# Side-chain requirements of a nanobody directed at a HugZ family protein

A surface that mixes nonpolar and charged groups poses a double problem: a binder must cover the former without stripping the latter of water and leaving them unpaired. The site studied here, on a HugZ family protein from *Clostridium*, set methionine and isoleucine beside lysine and glutamate. All effects below were predicted by structural modelling, and real binding may differ.

Target sequence: MENLIKNNKTLIISSLDKENNAKISYSPFVYMNNKLYIYISKVAEHYNNILNNGNISVMIIEDEKDAKVTFARNRVSFTGKATRIEDDEEIFSEFSKKQGENIMNMLRKMDFNIFEIVIEKGRYVEGFGKAFDIRNENNELILEHVKLDKNHSN

Starting nanobody: QVQLVESGGGLVQAGASLRLSCAASGSSFRVKNAFFGWYRQAPGKQRELVAAITNKNDDTNYADSVKGRFTISRDRAKNMVYLQMNSLKPEDTAVYYCNFLRITKDGFPGSWGQGTQVTVSS

Predicted structure:
């Protein structure tokens, strides 16, 4: 899971619009202190969706070109609560390290805000048969291996 | 769609100046939530942003390696973006690319020019 998060600069977001239709988008992100942070423009549709309903899901997935098997791409999904927060220099320092200082300085001059995602639960899948359920206990993410059914009688 | 064409590269000695130009055309470059950037790429290295200017209000940003030596500017009437490069060093040798990056509801679509070579001899 750590390598998947480390190797990806953006994540996919599922949010609800005001009519409860599911919408897909993406954002630059950082992972720190067992939380996710995204940086979203006020002009983007997902900005208002998330502001009005912070119950979202996100996914980080291995690129198709990097996958050994396209049907078994490494991936993690999280369900969590997103809230807009004030600008924070420690979070911007992490964004600058991950995304680049110059691009982040330019985005800060534009209509962007940070959203904090408090993770509630998730699922990490590696290959065909290696899956983990993720739960949050006191701001610690706990991964528990999902056992596969063995020995199906023929 | 925005089209970008860079010019003004060449071979110069260390300490010299060059001015790069980026001619912008098309229907989309008037978008306020966007910026022009000059990137450079040396052989075997990743492309890096060295100077940028916002479309809304001409606010600028520079990489530390070029700060005080390079100046980005634009002529809105001619749809031109410039990079004035002073006190050039051999380390500035790269292909320089103009980029226009838009911030939209669906992401960060960008347009790239073809690049112009700058070579600084010692």
């Amino acid at each position: 899971m750590e390598n998947l998060i480390k190797n990806n600069k953006t994540l996919i977001i599922s949010s609800l619009d005001k009519e409860n239709n599911a919408k897909i988008s993406y954002s630059p992100f950082v992972y720190m202190n067992n939380k996710l942070y995204i940086y979203i423009s006020k002009v983007a549709e997902h900005y208002n969706n998330i502001l009005n309903n912070g119950n979202i899901s996100v996914m980080i997935i291995e690129d198709e070109k990097d996958a050994k098997v396209t049907f078994a791409r490494n991936r993690v999904s999280f369900t969590g609560k997103a809230t807009r927060i004030e600008d924070d220099e420690e979070i911007f320092s992490e964004f600058s390290k991950k995304q680049g200082e110059n691009i982040m300085n330019m985005l800060r001059k534009m209509d962007f805000n940070i959203f904090e995602i408090v993770i509630e639960k998730g699922r990490y899948v590696e290959g065909f048969g290696k899956a983990f359920d993720i739960r949050n206990e006191n701001n610690e993410l706990i991964l528990e291996h999902v056992k596969l059914d063995k020995n199906h009688s023929n | 769609q925005v089209q970008l064409v860079e010019s003004g590269g060449g071979l110069v000695q260390a300490g010299a100046s060059l001015r790069l130009s980026c001619a912008a055309s098309g229907s989309s470059f008037r978008v306020k939530n966007a910026f022009f950037g000059w990137y450079r790429q040396a052989p075997g290295k990743q492309r890096e942003l060295v100077a940028a200017i916002t479309n809304k209000n001409d606010d600028t940003n520079y990489a530390d390696s070029v700060k005080g030596r390079f100046t980005i500017s634009r002529d809105r009437a001619k749809n031109m973006v410039y990079l004035q490069m002073n006190s050039l060093k051999p380390e500035d040798t790269a292909v320089y690319y103009c980029n226009f990056l838009r911030i939209t509801k669906d992401g960060f679509p960008g347009s790239w020019g073809q690049g112009t070579q700058v070579t600084v001899s010692s």

Residues are numbered sequentially along each chain, not by an antibody convention. The starting binder lay against a target helix spanning Glu101 to Lys109, while its CDR3 reached the target's Ala44, Met110 and Phe112. Each mutant was made from, and compared with, the parent sequence, meaning the best design at that point.

## 1. D106A

The binder's Asp106, in CDR3, had no steady target contact. With D106A, the complex was predicted to form about as readily, and the parent was kept. Alanine made no steady contact either, suggesting that the carboxylate contributed little.

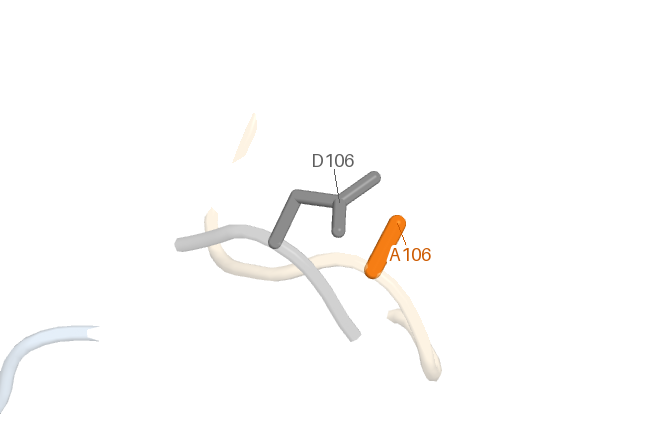
D106A, with no target residue near enough to draw; close-ups show old side chains in gray, new ones in orange and target residues in blue. Here and below, any dashes link polar atoms that lie close in one sampled model; a bond that most other predictions lack is treated as absent in the text.

## 2. S28V

The binder's Ser28, in CDR1, likewise lacked a lasting partner on the target. Predicted affinity was roughly retained with S28V, and the parent stood. Valine also stayed clear, so its added nonpolar surface apparently had nothing to cover.

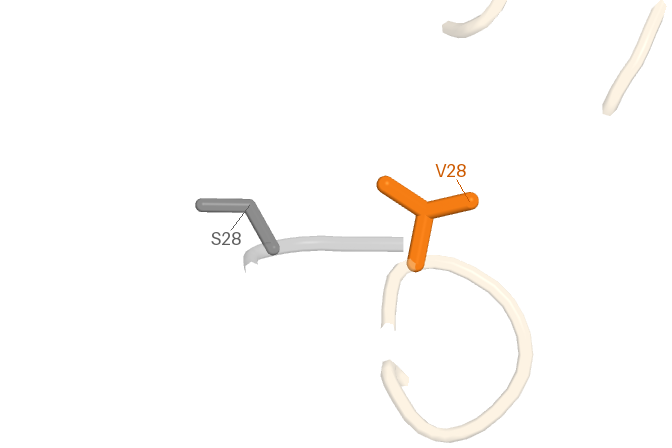
S28V, with the old binder laid onto the new pose and no target residue near enough to draw.

## 3. K105R and G110A

In CDR3, Lys105 rested against the target's Ala44, while Gly110 made no steady contact. The K105R/G110A mutant was predicted to bind more favorably, and it became the parent. Arg105 formed a backbone-to-backbone hydrogen bond with the target's Glu45, whereas Ala110 remained uninvolved. Better seating of the loop may explain the gain, though either mutation could have produced it.

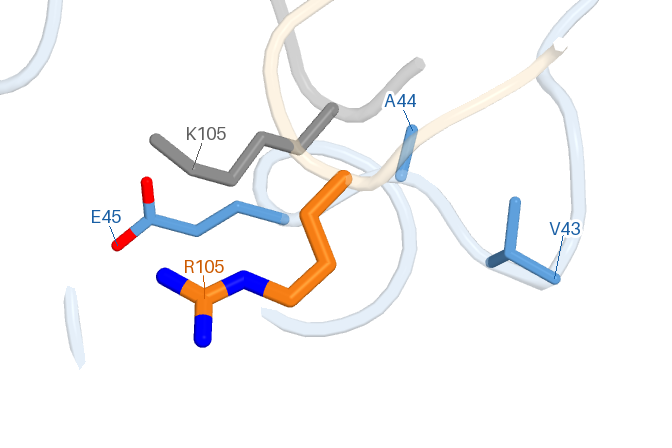
K105R beside the target's Val43, Ala44 and Glu45.

## 4. I53F

Ile53, in CDR2, only grazed the target's Met106. With I53F, the complex was predicted to form more readily, and the mutation was carried forward. Phenylalanine touched Met106 just as lightly, so the contacts did not explain the gain.

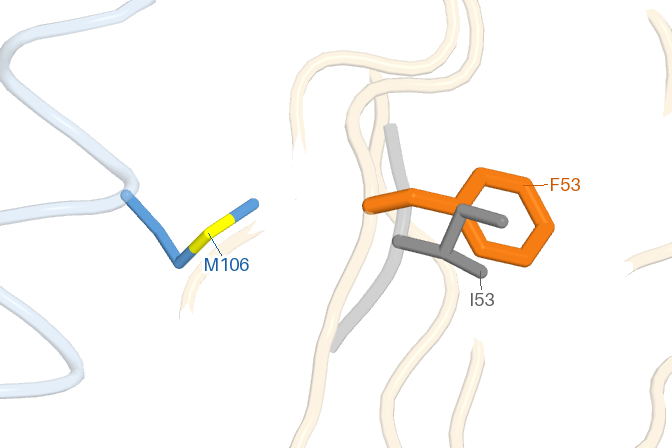
I53F near the target's Met106.

## 5. F53I and D58G

In CDR2, Phe53 brushed the target's Met106, and Asp58 had no steady partner. Predicted affinity diminished with F53I/D58G, so the parent was kept. Ile53 still brushed Met106 and Gly58 made no lasting contact, but the binder's Asp59 lost its salt bridge to the target's Lys109. Undoing I53F may have sufficed, although glycine could also have loosened the loop.

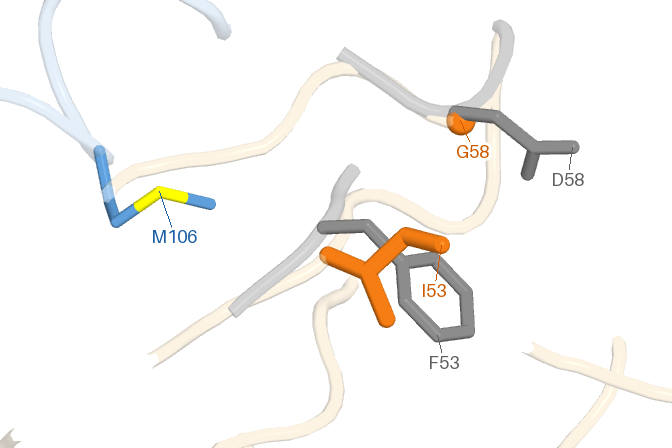
F53I and D58G, with the target's Met106.

## 6. T54F and R105N

The binder's Thr54, in CDR2, lay against the target's Lys109. In this parent, Arg105 supplemented its backbone bond to the target's Glu45 with packing and a salt bridge. The T54F/R105N mutant was computed to bind far less favorably and was discarded. No reliable pose emerged. Crowding by the ring and the shorter reach of asparagine were both possible causes.

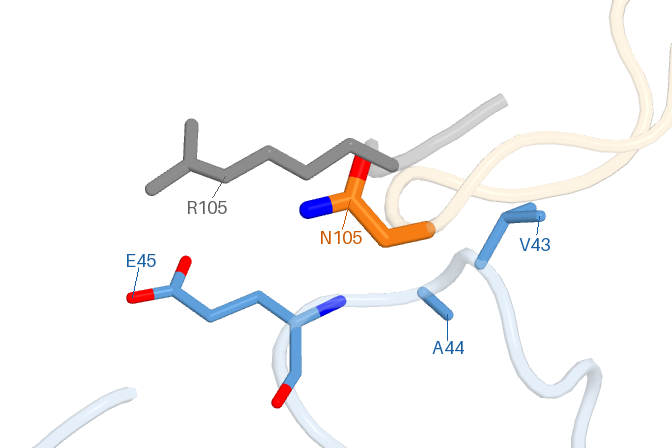
R105N beside the target's Val43, Ala44 and Glu45, with the mutant laid onto the earlier pose.

## 7. R105Y

This mutation changed only the binder's Arg105, the partner of the target's Glu45. With R105Y, the complex was expected to form about as readily, and arginine was retained. Tyrosine kept the backbone bond and the packing without the salt bridge, suggesting that a large neutral side chain could stand in for the charged one.

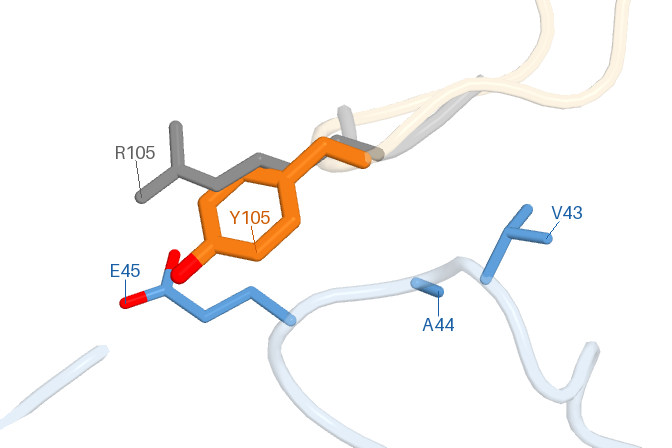
R105Y beside the target's Val43, Ala44 and Glu45.

## 8. A34M and F35V

In CDR1, Ala34 skimmed the target's Met110, while Phe35 covered the target's Ile103 and Met106. Predicted affinity fell sharply with A34M/F35V, leaving the parent in place. The complex could not be modelled with confidence. Valine probably covered the nonpolar helix face less well than an aromatic ring, but the larger Met34 may also have interfered.

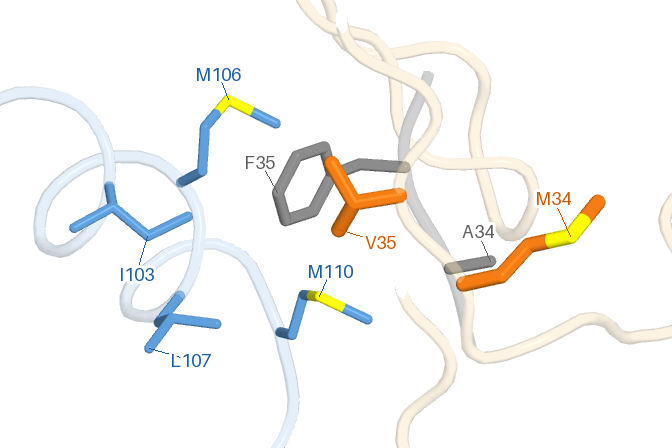
F35V and A34M, with the target's Ile103, Met106, Leu107 and Met110.

## 9. T54Y and D59N

The binder's Thr54 and Asp59 both pressed against the target's Lys109, with Asp59 supplying a salt bridge. The T54Y/D59N mutant was predicted to bind far less favorably and was not kept. No dependable pose was found. Asparagine removed the countercharge to lysine, while tyrosine again put a ring at position 54; either could have been responsible.

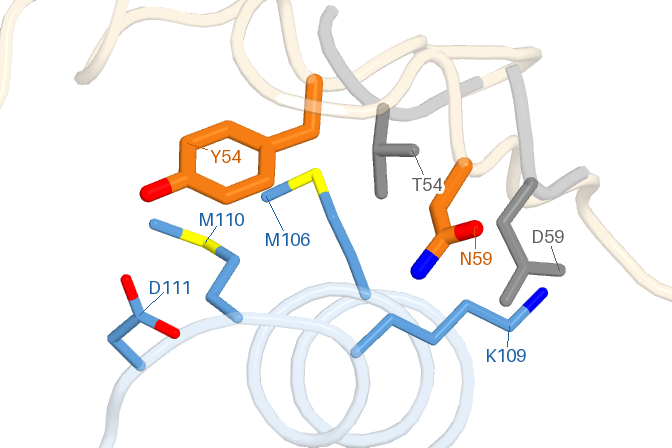
T54Y and D59N, with the target's Met106, Lys109, Met110 and Asp111.

## 10. A52I and D59E

In CDR2, Ala52 sat against the target's Met106, and Asp59 paired with the target's Lys109. With A52I/D59E, the complex was predicted to form much less readily, so the parent remained. The binder's placement became uncertain. Since the charge was preserved, the likelier problem was fit, whether of the branched isoleucine or the longer glutamate.

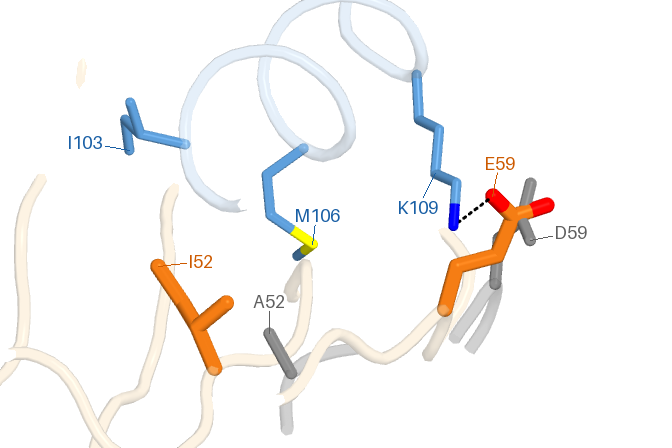
D59E and A52I, with the target's Ile103, Met106 and Lys109.

## 11. N33D and P109V

Asn33, in CDR1, lightly touched the target's Val43 and Met110, whereas Pro109, in CDR3, had no steady contact. Predicted affinity improved greatly with N33D/P109V, and both mutations were carried forward. Asp33 settled against Val43, despite lying near the like charge of the target's Asp111. Val109 stayed out of contact, but the neighboring Phe108 gained packing on the target's Leu107. Removing proline may have freed CDR3 to fit better, although neither mutation was tested alone.

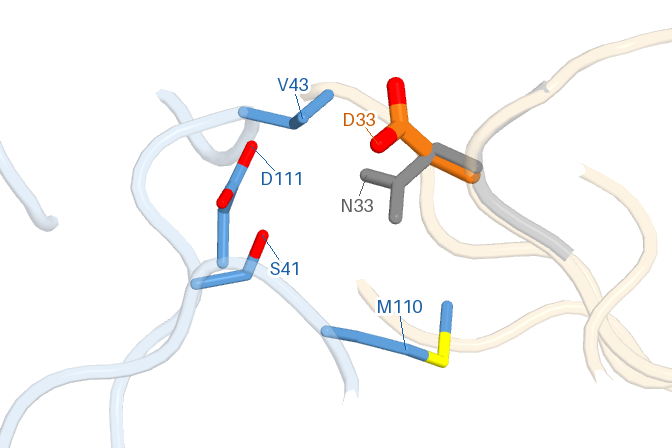
N33D among the target's Ser41, Val43, Met110 and Asp111.

## 12. A52M and L101W

The binder's Ala52 met the target's Met106, and Leu101, in CDR3, grazed the target's Ile103. The A52M/L101W mutant was expected to bind far less favorably and was set aside. Met52 still met Met106, but Trp101 found no steady partner. The binder's Phe35 shifted from Ile103 toward the target's Met110, while framework Leu49 lost both Ile103 and its backbone hydrogen bond to the target's Asn102. Added bulk at either position may have displaced the helix contacts.

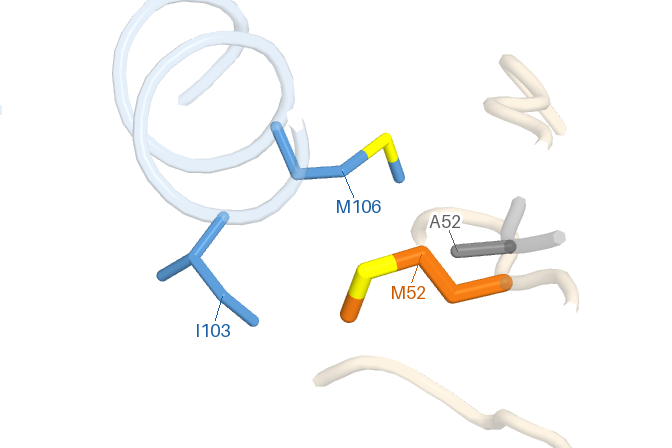
A52M beside the target's Ile103 and Met106.

## 13. R105G

The binder's Arg105 held the target's Glu45 through a backbone bond and a salt bridge. With R105G, the complex was expected to form much less readily, and the parent was kept. The backbone bond survived, but the salt bridge vanished, as did that between the binder's Asp59 and the target's Lys109. Because tyrosine had been tolerated, lost bulk or added flexibility seemed a better explanation than lost charge alone.

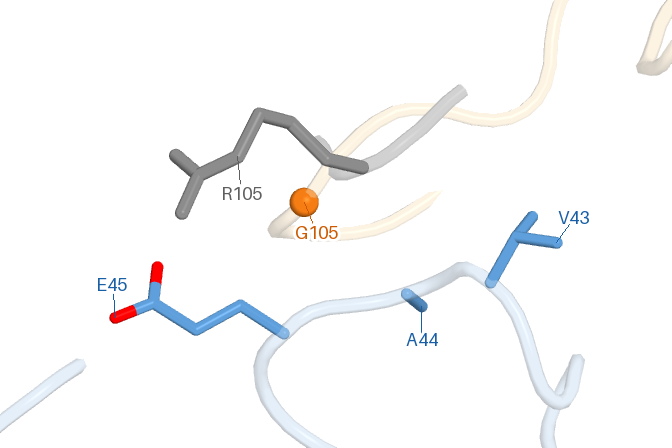
R105G beside the target's Val43, Ala44 and Glu45.

## 14. A34L and D59F

The binder's Ala34 bordered the target's Met110, and Asp59 was paired with the target's Lys109. Predicted affinity dropped steeply with A34L/D59F, which was not retained. Leu34 made no steady contact, while Phe59 spread over the target's Asn105, Met106 and Lys109 without a salt bridge. The binder's Thr54 moved from Lys109 to Met106, and its Lys56 paired with the target's Asp111, but Asp33 and Leu49 lost their respective packing on the target's Val43 and Ile103. The new contacts apparently could not compensate for the old.

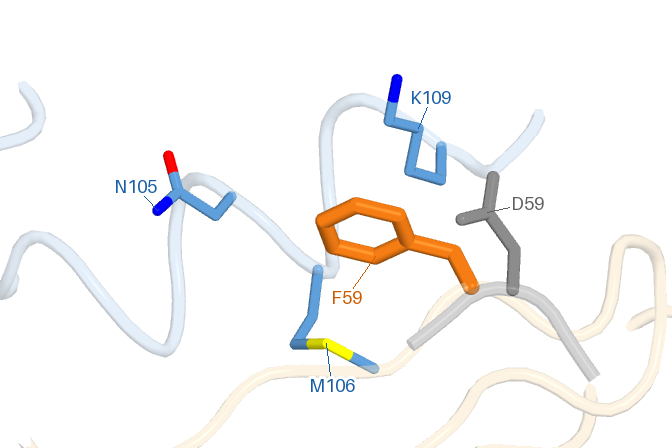
D59F against the target's Asn105, Met106 and Lys109.

## 15. F53R and T60D

In CDR2, Phe53 and Thr60 made only glancing contact with the target's Met106 and Lys109, respectively. The F53R/T60D mutant was predicted to bind less favorably, and the parent stood. Arg53 still grazed Met106, and Asp60 gained a backbone hydrogen bond to Lys109, but the binder's Asn61 no longer packed on the target's Asn105. The decline was consistent with a preference for phenylalanine at 53, without isolating it.

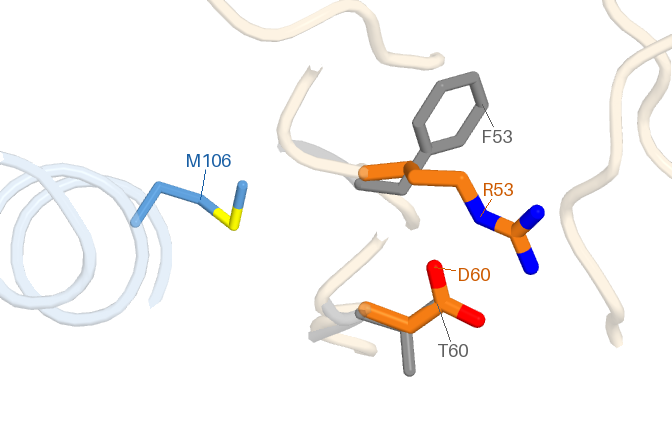
T60D and F53R, with the target's Met106.

## 16. D33I and T104L

The binder's Asp33 lay against the target's Val43 and near its Asp111, while Thr104, in CDR3, skimmed Val43 and Ala44. With D33I/T104L, the complex was predicted to form much less readily, so the parent was kept. Ile33 contacted the target's Val43, Met110 and Asp111, and Leu104 stayed peripheral. The binder's Phe35 and Ile103 gained packing on Met110 and Val43, respectively, and its Thr60 gained a backbone bond to the target's Lys109. These additions did not explain the loss, although covering Asp111 with a nonpolar group may have been costly.

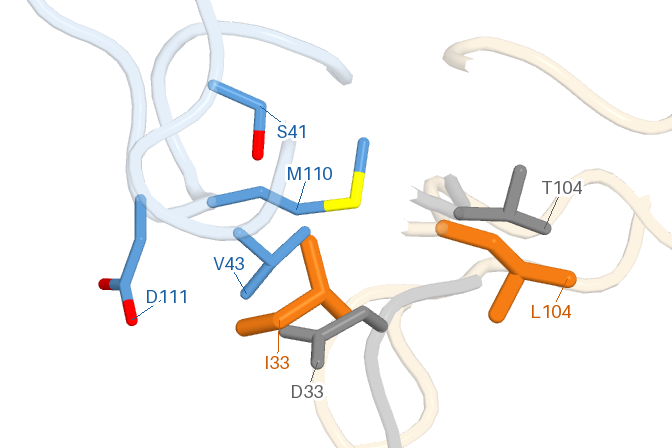
D33I and T104L, with the target's Ser41, Val43, Met110 and Asp111.

## What the target favored

The best design was mutant 11, which carried N33D, I53F, K105R, P109V and G110A. It had a confidently modelled interface and was predicted to bind far better than the starting nanobody.

Final sequence: QVQLVESGGGLVQAGASLRLSCAASGSSFRVKDAFFGWYRQAPGKQRELVAAFTNKNDDTNYADSVKGRFTISRDRAKNMVYLQMNSLKPEDTAVYYCNFLRITRDGFVASWGQGTQVTVSS

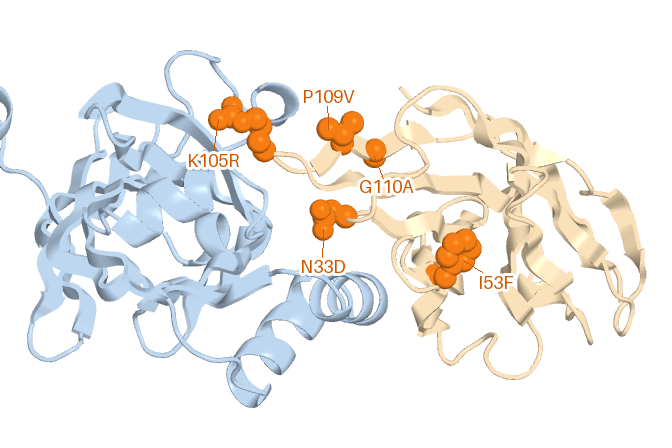
The final complex, with the target in pale blue, the binder in pale orange and side chains differing from the start as orange spheres.

The predictions favored nonpolar cover for the target's Ile103 and Met106, supplied by the binder's Phe35, Leu49 and small Ala52. The binder's Ile103 and Phe108 extended this cover over the target's Met110, Phe112, Leu107 and Pro28. At the polar margins, binder Leu49 and Asn61 hydrogen-bonded to the target's Asn102, and compact Thr54 and acidic Asp59 met its Lys109. Binder position 105 suited a large side chain, arginine or tyrosine, beside the target's Glu45. Phe53 was favored despite little contact, as was Asp33 in combination with Val109.

The predictions argued against glycine at binder position 105 and, less certainly because the mutations were paired, against enlarging residues 34, 52 or 54, shrinking Phe35, or replacing Asp33 or Asp59. Additional contacts did not by themselves make a better design.